The binder covers a sheet of β-strands, rich in aromatic and aliphatic side chains, together with the neighbouring loops of a cupin type-2 domain-containing protein from Bacteroidota. All structures here are computed, as are the effects on binding inferred from them; nothing is measured.

Target sequence: MKNTAKELQSIPIESTDINTIREVYNFTRTIEGKELSSFNLIRFIVNPDSLSDLDRHEAKEYWYFAKGNGLLYINGNEVQAKEGEVYFFDSLVTHQVKNLSHETNLEILSIWW

Starting binder sequence: MKEISKKEKKIKFLEKLIELLYELMDEEDDEKYEKKLEELLEYAKDNKSMKQLLQQAKENRKFIGALIIFLSLMKEDVKKKLAKLKKKAQ

Predicted complex (target, then binder):
């Protein structure tokens, strides 16, 4: 259990545009001495009144709404996503979220593989 | 107070999932692995999206570590929020 925190490394926040900020996690390819499959782990922030990039890719992706709520578009269909909820995007499912808050950031923890 | 209890329950839920994932990671027998995986999925049965994520371990055992890391980060986020709420409730 304690080894998980020691095996995580983060890299500097990377902004993909003026309306979003990304924090990309890097880590060793092992946990408890066992090899891990390849995956990517980020935390990204959508500024108030802003839209995330519209994404579509072969990698599967999973979002955890760590802070705030959003209007989530899945293959163009709207879903009200609340803080604490999780959403799975299978391969090639388009996904995009709008932060409807005027004042607070929307923070999402994302894993794709 | 309701928010505190809700976050405490979520932390316990995540802790149990992580515990079961570590047990899966150490399991070398295929039949026992499948039984433990079904226990994990049953525990998460009321959370459809979480169940979908955990099912990835069925197709790729090496993904268990990624699940542990991801759920641990979720748990840390909830724990930080809980600590903040308890401080404000003083």
């Amino acid at each position: 259990m304690k080894n998980t925190a020691k095996e995580l490394q983060s890299i500097p926040i990377e902004s993909t545009d003026i309306n979003t900020i990304r924090e990309v996690y890097n880590f060793t390819r092992t946990i408890e001495g066992k090899e891990l499959s390849s995956f990517n782990l980020i935390r990204f922030i959508v500024n108030p009144d802003s839209l995330s990039d519209l994404d579509r890719h072969e990698a599967k992706e999973y979002w955890y709404f760590a802070k705030g709520n959003g209007l989530l578009y899945i293959n163009g269909n709207e879903v009200q996503a609340k803080e604490g909820e999780v959403y799975f995007f299978d391969s090639l499912v388009t996904h995009q979220v709008k932060n409807l808050s005027h004042e607070t950031n929307l923070e999402i923890l994302s894993i794709w593989w | 107070m309701k928010e505190i209890s809700k976050k405490e329950k979520k932390i316990k839920f995540l802790e149990k999932l992580i515990e079961l994932l570590y047990e899966l990671m150490d399991e070398e027998d295929d039949e026992k692995y499948e039984k433990k995986l079904e226990e994990l999925l049953e525990y998460a049965k009321d959370n459809k999206s979480m169940k979908q994520l955990l099912q990835q371990a069925k197709e790729n055992r090496k993904f268990i570590g990624a699940l542990i890391i991801f759920l641990s980060l979720m748990k840390e986020d909830v724990k930080k929020k809980l600590a903040k709420l308890k401080k404000k409730a003083q």

Helices 3 and 4 of the binder lie across the target's Leu41, Tyr62, Tyr64, Val86, Phe88, Leu109, Ile111 and Trp113, while helix 1 reaches the target's N-terminus and the segment around its Ile31. Each mutant is built from, and compared with, the working design, which is the best one found up to that point.

## Mutant 1: positions 63 and 67

Changing phenylalanine 63 to glutamine and leucine 67 to phenylalanine, both in helix 4, increases predicted affinity. Binder Phe63 lay against target Ile111 and Trp113, and the glutamine keeps only the tryptophan contact. Binder Leu67 had no stable partner, whereas Phe67 also reaches Trp113. An aromatic ring may serve better one turn along the helix, although the two effects cannot be separated. This mutant becomes the working design.

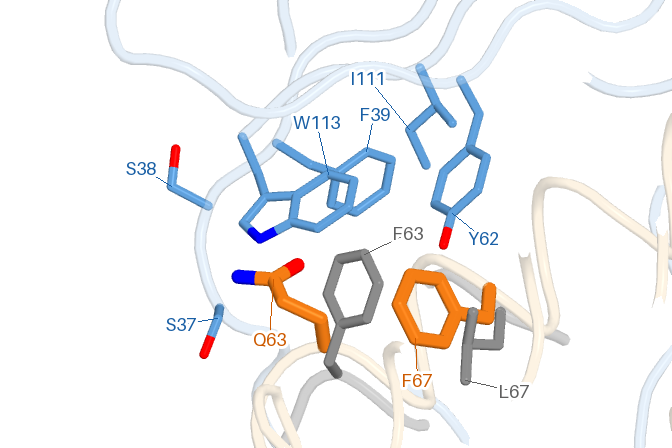
Phenylalanine 63 to glutamine and leucine 67 to phenylalanine near target Ile111 and Trp113, with old side chains gray, new ones orange and target residues blue. In every panel, a dashed line is a polar contact in that particular model; the discussion ignores those that don't recur across predictions.

## Mutant 2: positions 26 and 77

With aspartate 26 changed to glutamate and aspartate 77 to histidine, the binder scores below the working design. In helix 1, Glu26 preserves the salt bridge to target Lys34. In helix 4, His77 stays against target Tyr64 and gains a hydrogen bond to the backbone of target Ala66, but gives up the salt bridge to target Arg43. That exchange may be unfavorable, though it is not tested alone.

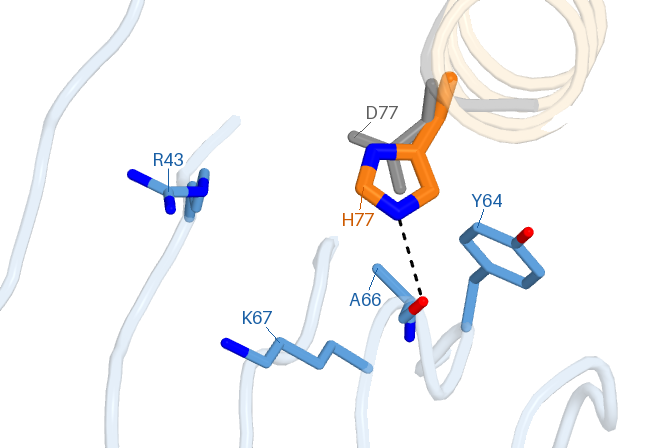
Aspartate 77 to histidine, beside target Arg43, Tyr64 and Ala66.

## Mutant 3: position 56

Mutating glutamine 56 to isoleucine in helix 3 leaves predicted affinity essentially unchanged. The isoleucine retains the glutamine's contacts with target Tyr62 and Phe88 and adds one with target Trp113. A nonpolar side chain evidently fits among these rings, but brings no clear advantage, so Gln56 stays.

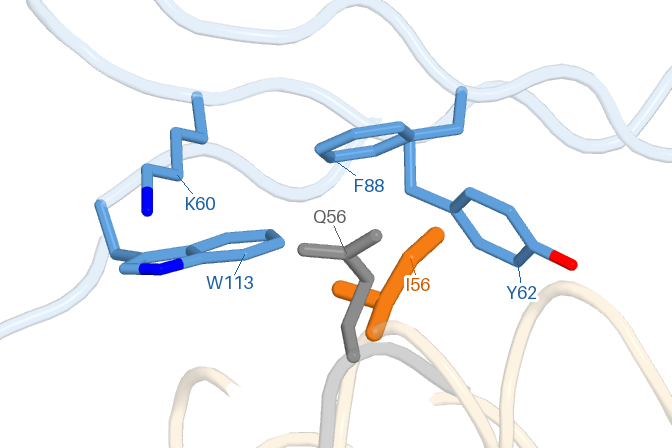
Glutamine 56 to isoleucine, among target Tyr62, Phe88 and Trp113.

## Mutant 4: position 77

The aspartate 77 to glutamate mutant scores level with the working design. The longer side chain still pairs with target Arg43 and rests on target Tyr64, and now also touches target Ala66. There appears to be room for the extra methylene group, but the mutation is not kept.

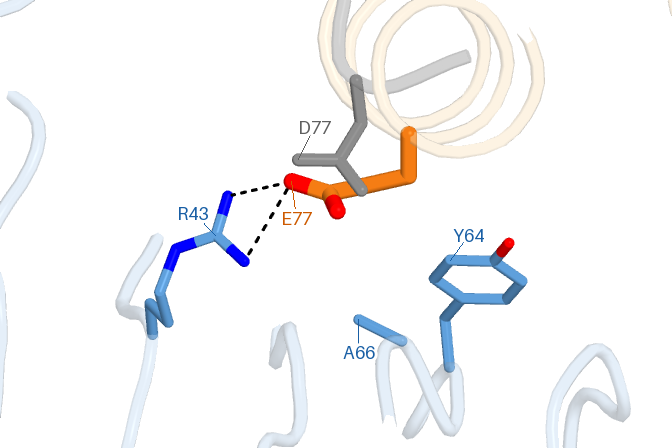
Aspartate 77 to glutamate, with target Arg43, Tyr64 and Ala66.

## Mutant 5: position 77

When aspartate 77 is changed to arginine, predicted affinity decreases. Arg77 remains on target Tyr64 and forms a salt bridge with target Glu107, but it places a positive charge beside target Arg43, the aspartate's former partner. Repulsion there plausibly outweighs the new ion pair.

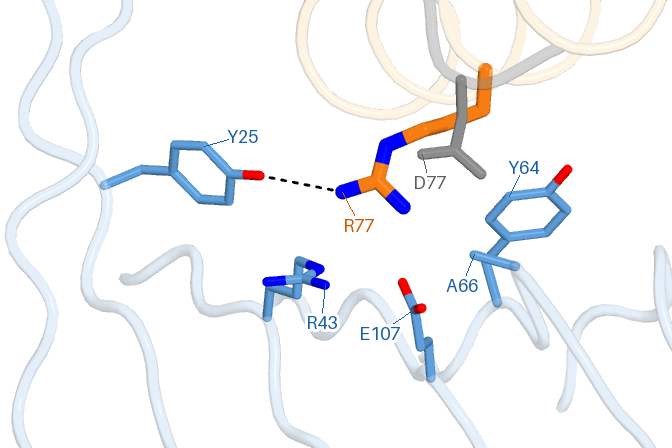
Aspartate 77 to arginine, near target Arg43, Tyr64 and Glu107.

## Mutant 6: positions 56 and 77

Combining glutamine 56 to leucine with aspartate 77 to valine gives what is expected to be a weaker binder. Leu56 meets the same target rings as the glutamine, Tyr62 and Phe88. Val77 touches target Tyr64 and Ala66, but its side chain can form neither a salt bridge nor a hydrogen bond. Since isoleucine is tolerated at 56, the valine is the likelier cause.

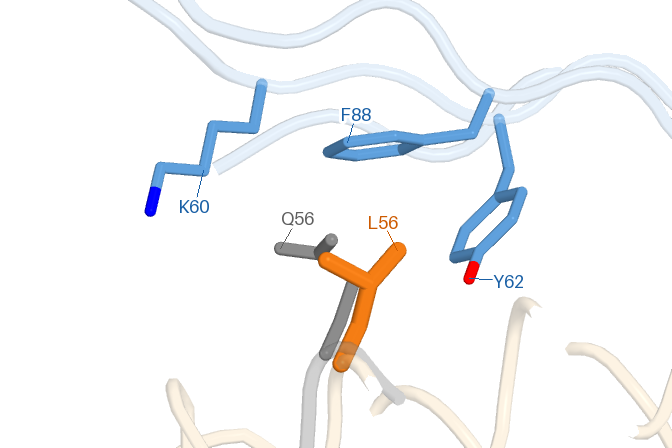
Glutamine 56 to leucine, beside target Tyr62 and Phe88.

## Mutant 7: position 52

Changing glutamine 52 to histidine in helix 3 yields a mutant that scores above the working design. The glutamine rested against target Phe88. The histidine keeps that contact and adds hydrogen bonding to target Tyr62, through both its side chain and its backbone. A ring that is also polar probably suits a site between a phenyl ring and a tyrosine hydroxyl. His52 is carried forward.

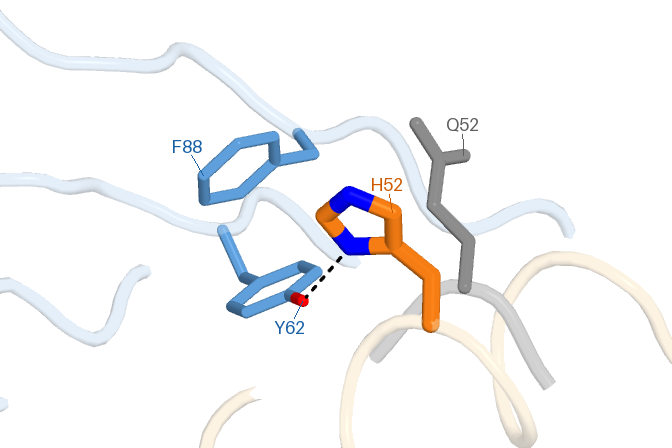
Glutamine 52 to histidine, with target Tyr62 and Phe88.

## Mutant 8: positions 67 and 70

Predicted affinity decreases sharply when phenylalanine 67 is changed to leucine and phenylalanine 70 to glutamate. Leu67 loses hold of target Trp113. Binder Phe70 sat among target Tyr62, Tyr64, Leu109 and Ile111, whereas Glu70 only grazes target Arg29, and the whole binder is modelled in a different orientation. Burying a carboxylate in that hydrophobic patch would be costly, which probably explains the shift, though the loss of Phe67 may contribute.

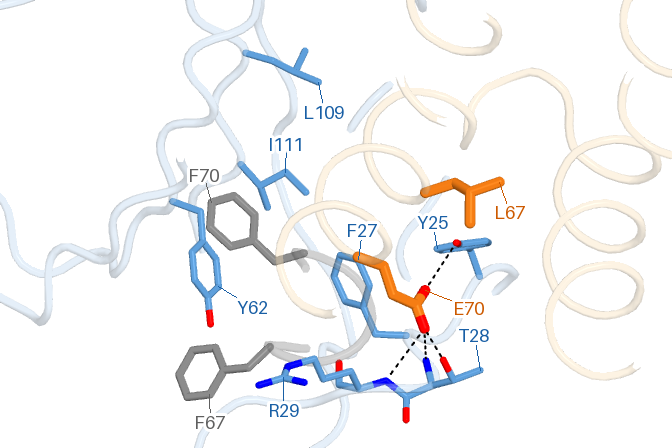
Phenylalanine 70 to glutamate and phenylalanine 67 to leucine, with target Arg29, Tyr62, Leu109 and Ile111.

## Mutant 9: positions 56 and 78

A mutant carrying glutamine 56 to arginine and valine 78 to isoleucine scores below the working design. Arg56 still lies against target Tyr62 and Phe88, and residue 78, in helix 4, only brushes target Tyr64 in either form. These contacts do not account for the decline.

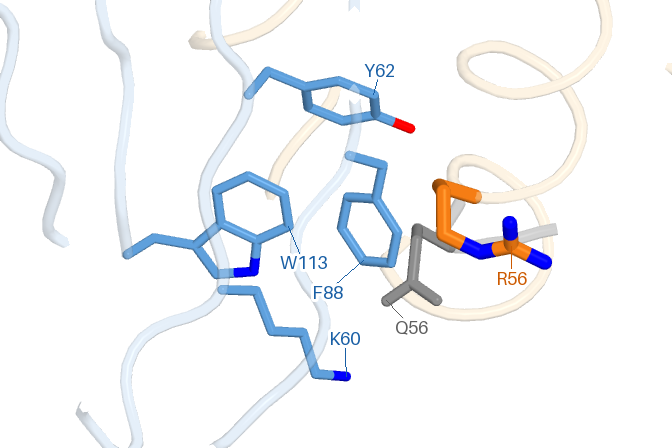
Glutamine 56 to arginine, near target Lys60, Tyr62, Phe88 and Trp113.

## Mutant 10: positions 66 and 77

Together, alanine 66 to glycine and aspartate 77 to asparagine produce an expected stronger binder. Binder Ala66 rested on target Phe39, which the glycine hardly reaches. Asn77 gives up the salt bridge to target Arg43, but hydrogen-bonds to target Tyr64 and to the backbone of target Ala66, and no longer holds a negative charge near target Glu107. Nearby, binder Ile69 gains contact with target Leu41, and binder Phe70 with target Ser110.

A small neutral amide may suit this site between opposite charges, and glycine may let helix 4 settle closer, but neither mutation can be credited alone. Both enter the working design.

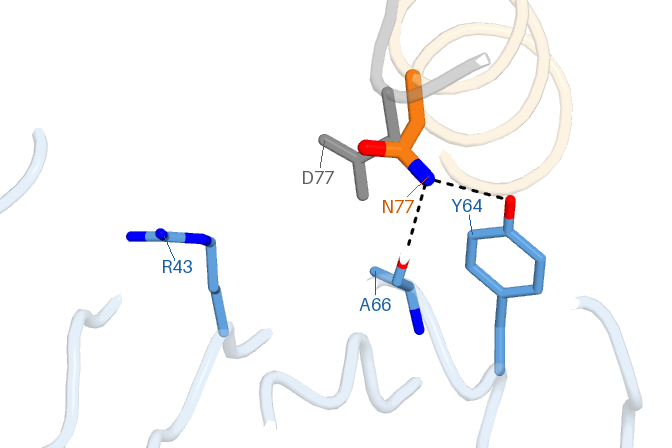
Aspartate 77 to asparagine, beside target Arg43, Tyr64 and Ala66.

## Mutant 11: position 26

Changing aspartate 26 to methionine makes no appreciable difference to predicted affinity. In the current working design Asp26 has no lasting partner, while the methionine lies against target Lys34. Helix 1 also gains contacts with target Ile31 and Glu32, but binder Ile69 loses target Leu41. The gains may be offset or simply peripheral, and Asp26 stays.

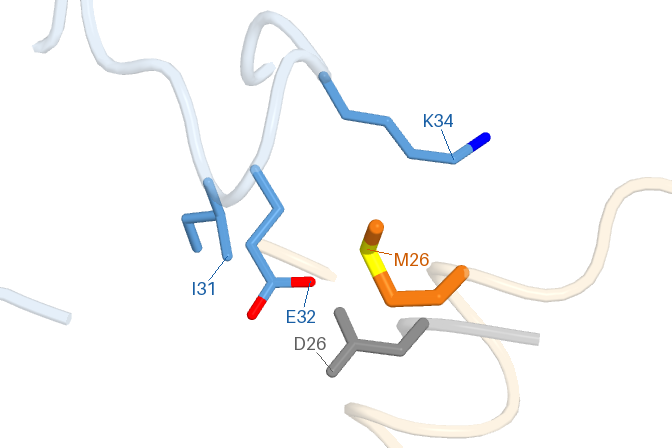
Aspartate 26 to methionine, near target Ile31, Glu32 and Lys34.

## Mutant 12: position 69

The isoleucine 69 to tyrosine mutant scores on a par with the working design. From helix 4, the isoleucine touches target Phe27, Phe39 and Leu41. The tyrosine keeps both phenylalanines and trades Leu41 for target Ala5. This seems an even exchange of nonpolar contacts, and it is not adopted.

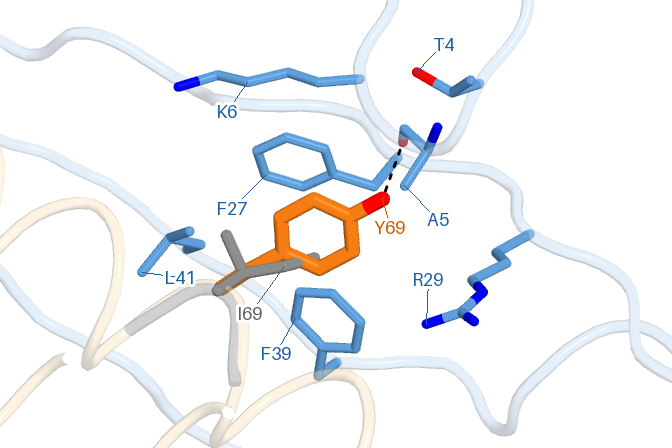
Isoleucine 69 to tyrosine, among target Ala5, Phe27, Phe39 and Leu41.

## Mutant 13: positions 56 and 69

Pairing glutamine 56 to methionine with isoleucine 69 to tyrosine leaves predicted affinity about where it was. In the working design Gln56 now hydrogen-bonds to target Tyr62 and touches target Trp113; Met56 leaves Tyr62 and lies against target Phe88 and Trp113. Tyr69 keeps the isoleucine's partners, extends to target Leu8, Ile31 and Leu36, and hydrogen-bonds to target Thr28. More contacts need not mean higher predicted affinity, and neither mutation is retained.

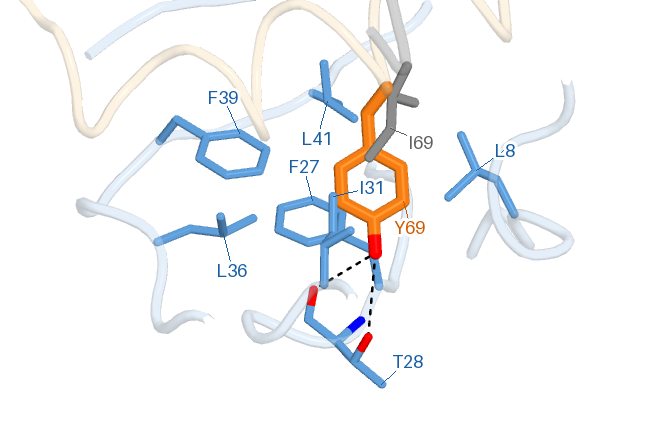
Isoleucine 69 to tyrosine, with target Leu8, Phe27, Thr28, Ile31 and Leu36.

## Mutant 14: positions 25 and 49

With methionine 25 changed to leucine and serine 49 to glycine, the design is expected to be a weaker binder. In helix 1, Met25 lay along target Arg29, which the shorter leucine scarcely reaches. In helix 3, Gly49 loses the serine's contact with target Val86. Binder Ile69 and Phe70 also part from target Leu41. Either mutation could be loosening the fit.

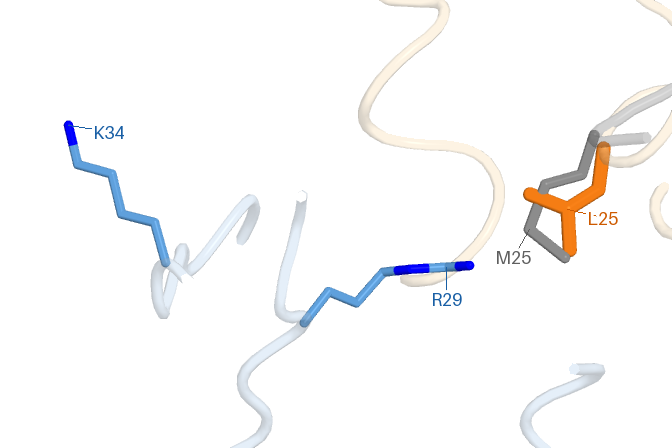
Methionine 25 to leucine, near target Arg29 and Lys34.

## Mutant 15: position 49

Mutating serine 49 to valine has little effect on predicted affinity. Like the serine, the valine sits against target Val86. Binder Phe67 gains contact with target Tyr62, while binder Met50 loses Val86 and His52 loses its backbone hydrogen bond. The position appears to accept either small side chain, and Ser49 remains.

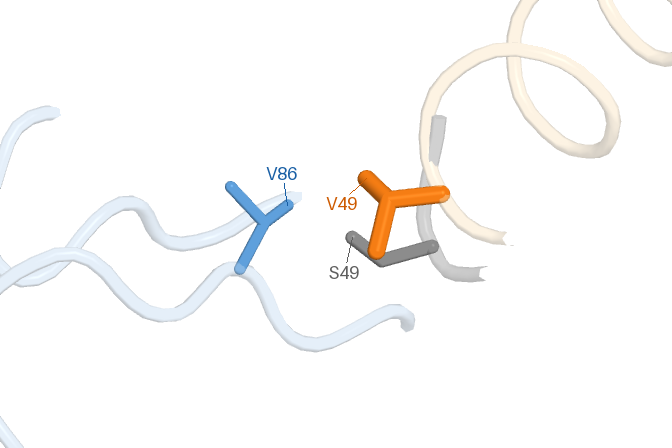
Serine 49 to valine, against target Val86.

## Mutant 16: positions 56 and 75

Changing glutamine 56 to aspartate and lysine 75 to glutamine gives a mutant that scores far below the working design. Residue 75, in helix 4, has no persistent target contact in either form. Asp56 keeps the hydrogen bond to target Tyr62 and even adds a salt bridge with target Lys60, but no longer packs against the tyrosine. Binder Phe70 also loses target Leu41 and Ser110. The cost of stripping water from a charge among aromatic rings may be responsible, though the contacts alone do not explain so large a drop.

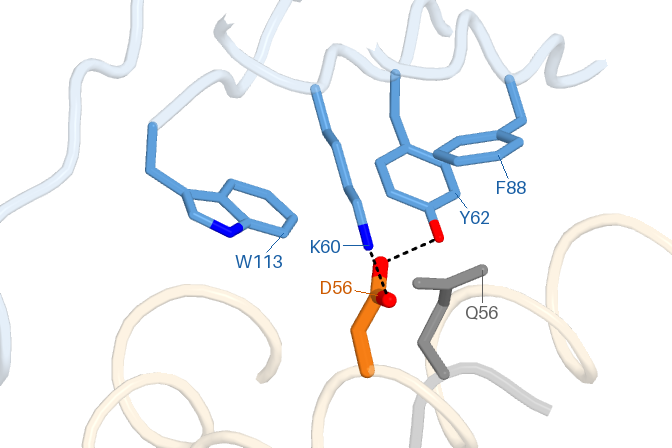
Glutamine 56 to aspartate, with target Lys60, Tyr62 and Trp113.

## Mutant 17: position 56

On its own, glutamine 56 to methionine scores much the same as the working design. The methionine gives up the hydrogen bond to target Tyr62, but stays against that ring and target Trp113, and adds target Phe88. Extra nonpolar contact seems to compensate for the polar bond, and the mutation is not kept.

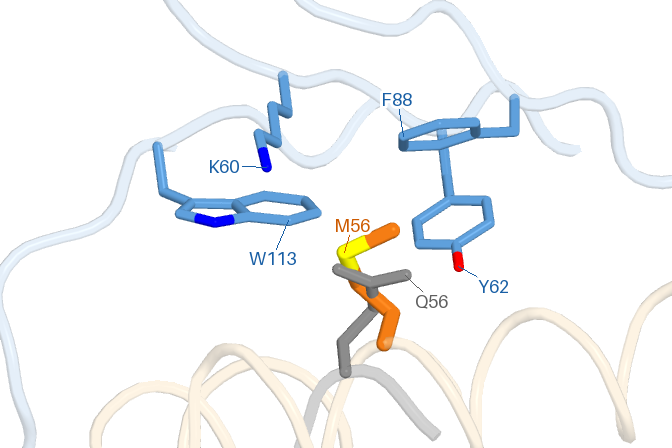
Glutamine 56 to methionine, among target Tyr62, Phe88 and Trp113.

## What the predictions favor

The best design overall is mutant 10, which carries Gln63, Phe67, His52, Gly66 and Asn77. It scores far above the starting binder, and its interface is predicted with confidence.

Final binder sequence: MKEISKKEKKIKFLEKLIELLYELMDEEDDEKYEKKLEELLEYAKDNKSMKHLLQQAKENRKQIGGFIIFLSLMKENVKKKLAKLKKKAQ

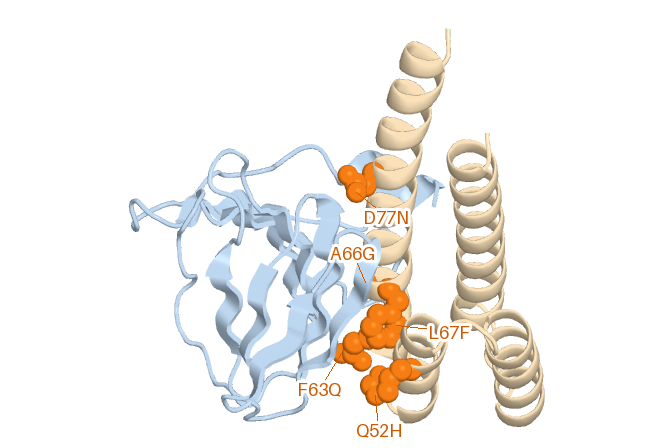
The whole final complex, with the target pale blue, the binder pale orange and the side chains that differ from the start as orange spheres.

The predictions favor a hydrophobic center on helix 4. Binder Phe70 lies among target Leu41, Tyr62, Tyr64, Leu109 and Ile111, flanked by binder Leu73 and Met74, while Phe67, introduced with Gln63, covers target Ile111 and Trp113. Binder position 69 accepts isoleucine or tyrosine against target Phe27 and Phe39. On helix 3, histidine is favored at 52, where it packs on target Phe88 and hydrogen-bonds to target Tyr62. Position 56 accepts neutral glutamine, isoleucine or methionine, and position 49 takes serine or valine against target Val86. At 77, asparagine that hydrogen-bonds to target Tyr64 and Ala66 does best, in combination with glycine at binder position 66.

The clearest thing to avoid is a positive charge at 77, beside target Arg43. Evidence from double mutants also argues against giving up the rings at 67 and 70, especially for a charge at 70, and against charged residues at 56, histidine or valine at 77, and trimming the contacts at 25 and 49. On this surface, a new salt bridge or a longer set of contacts does not by itself raise predicted affinity.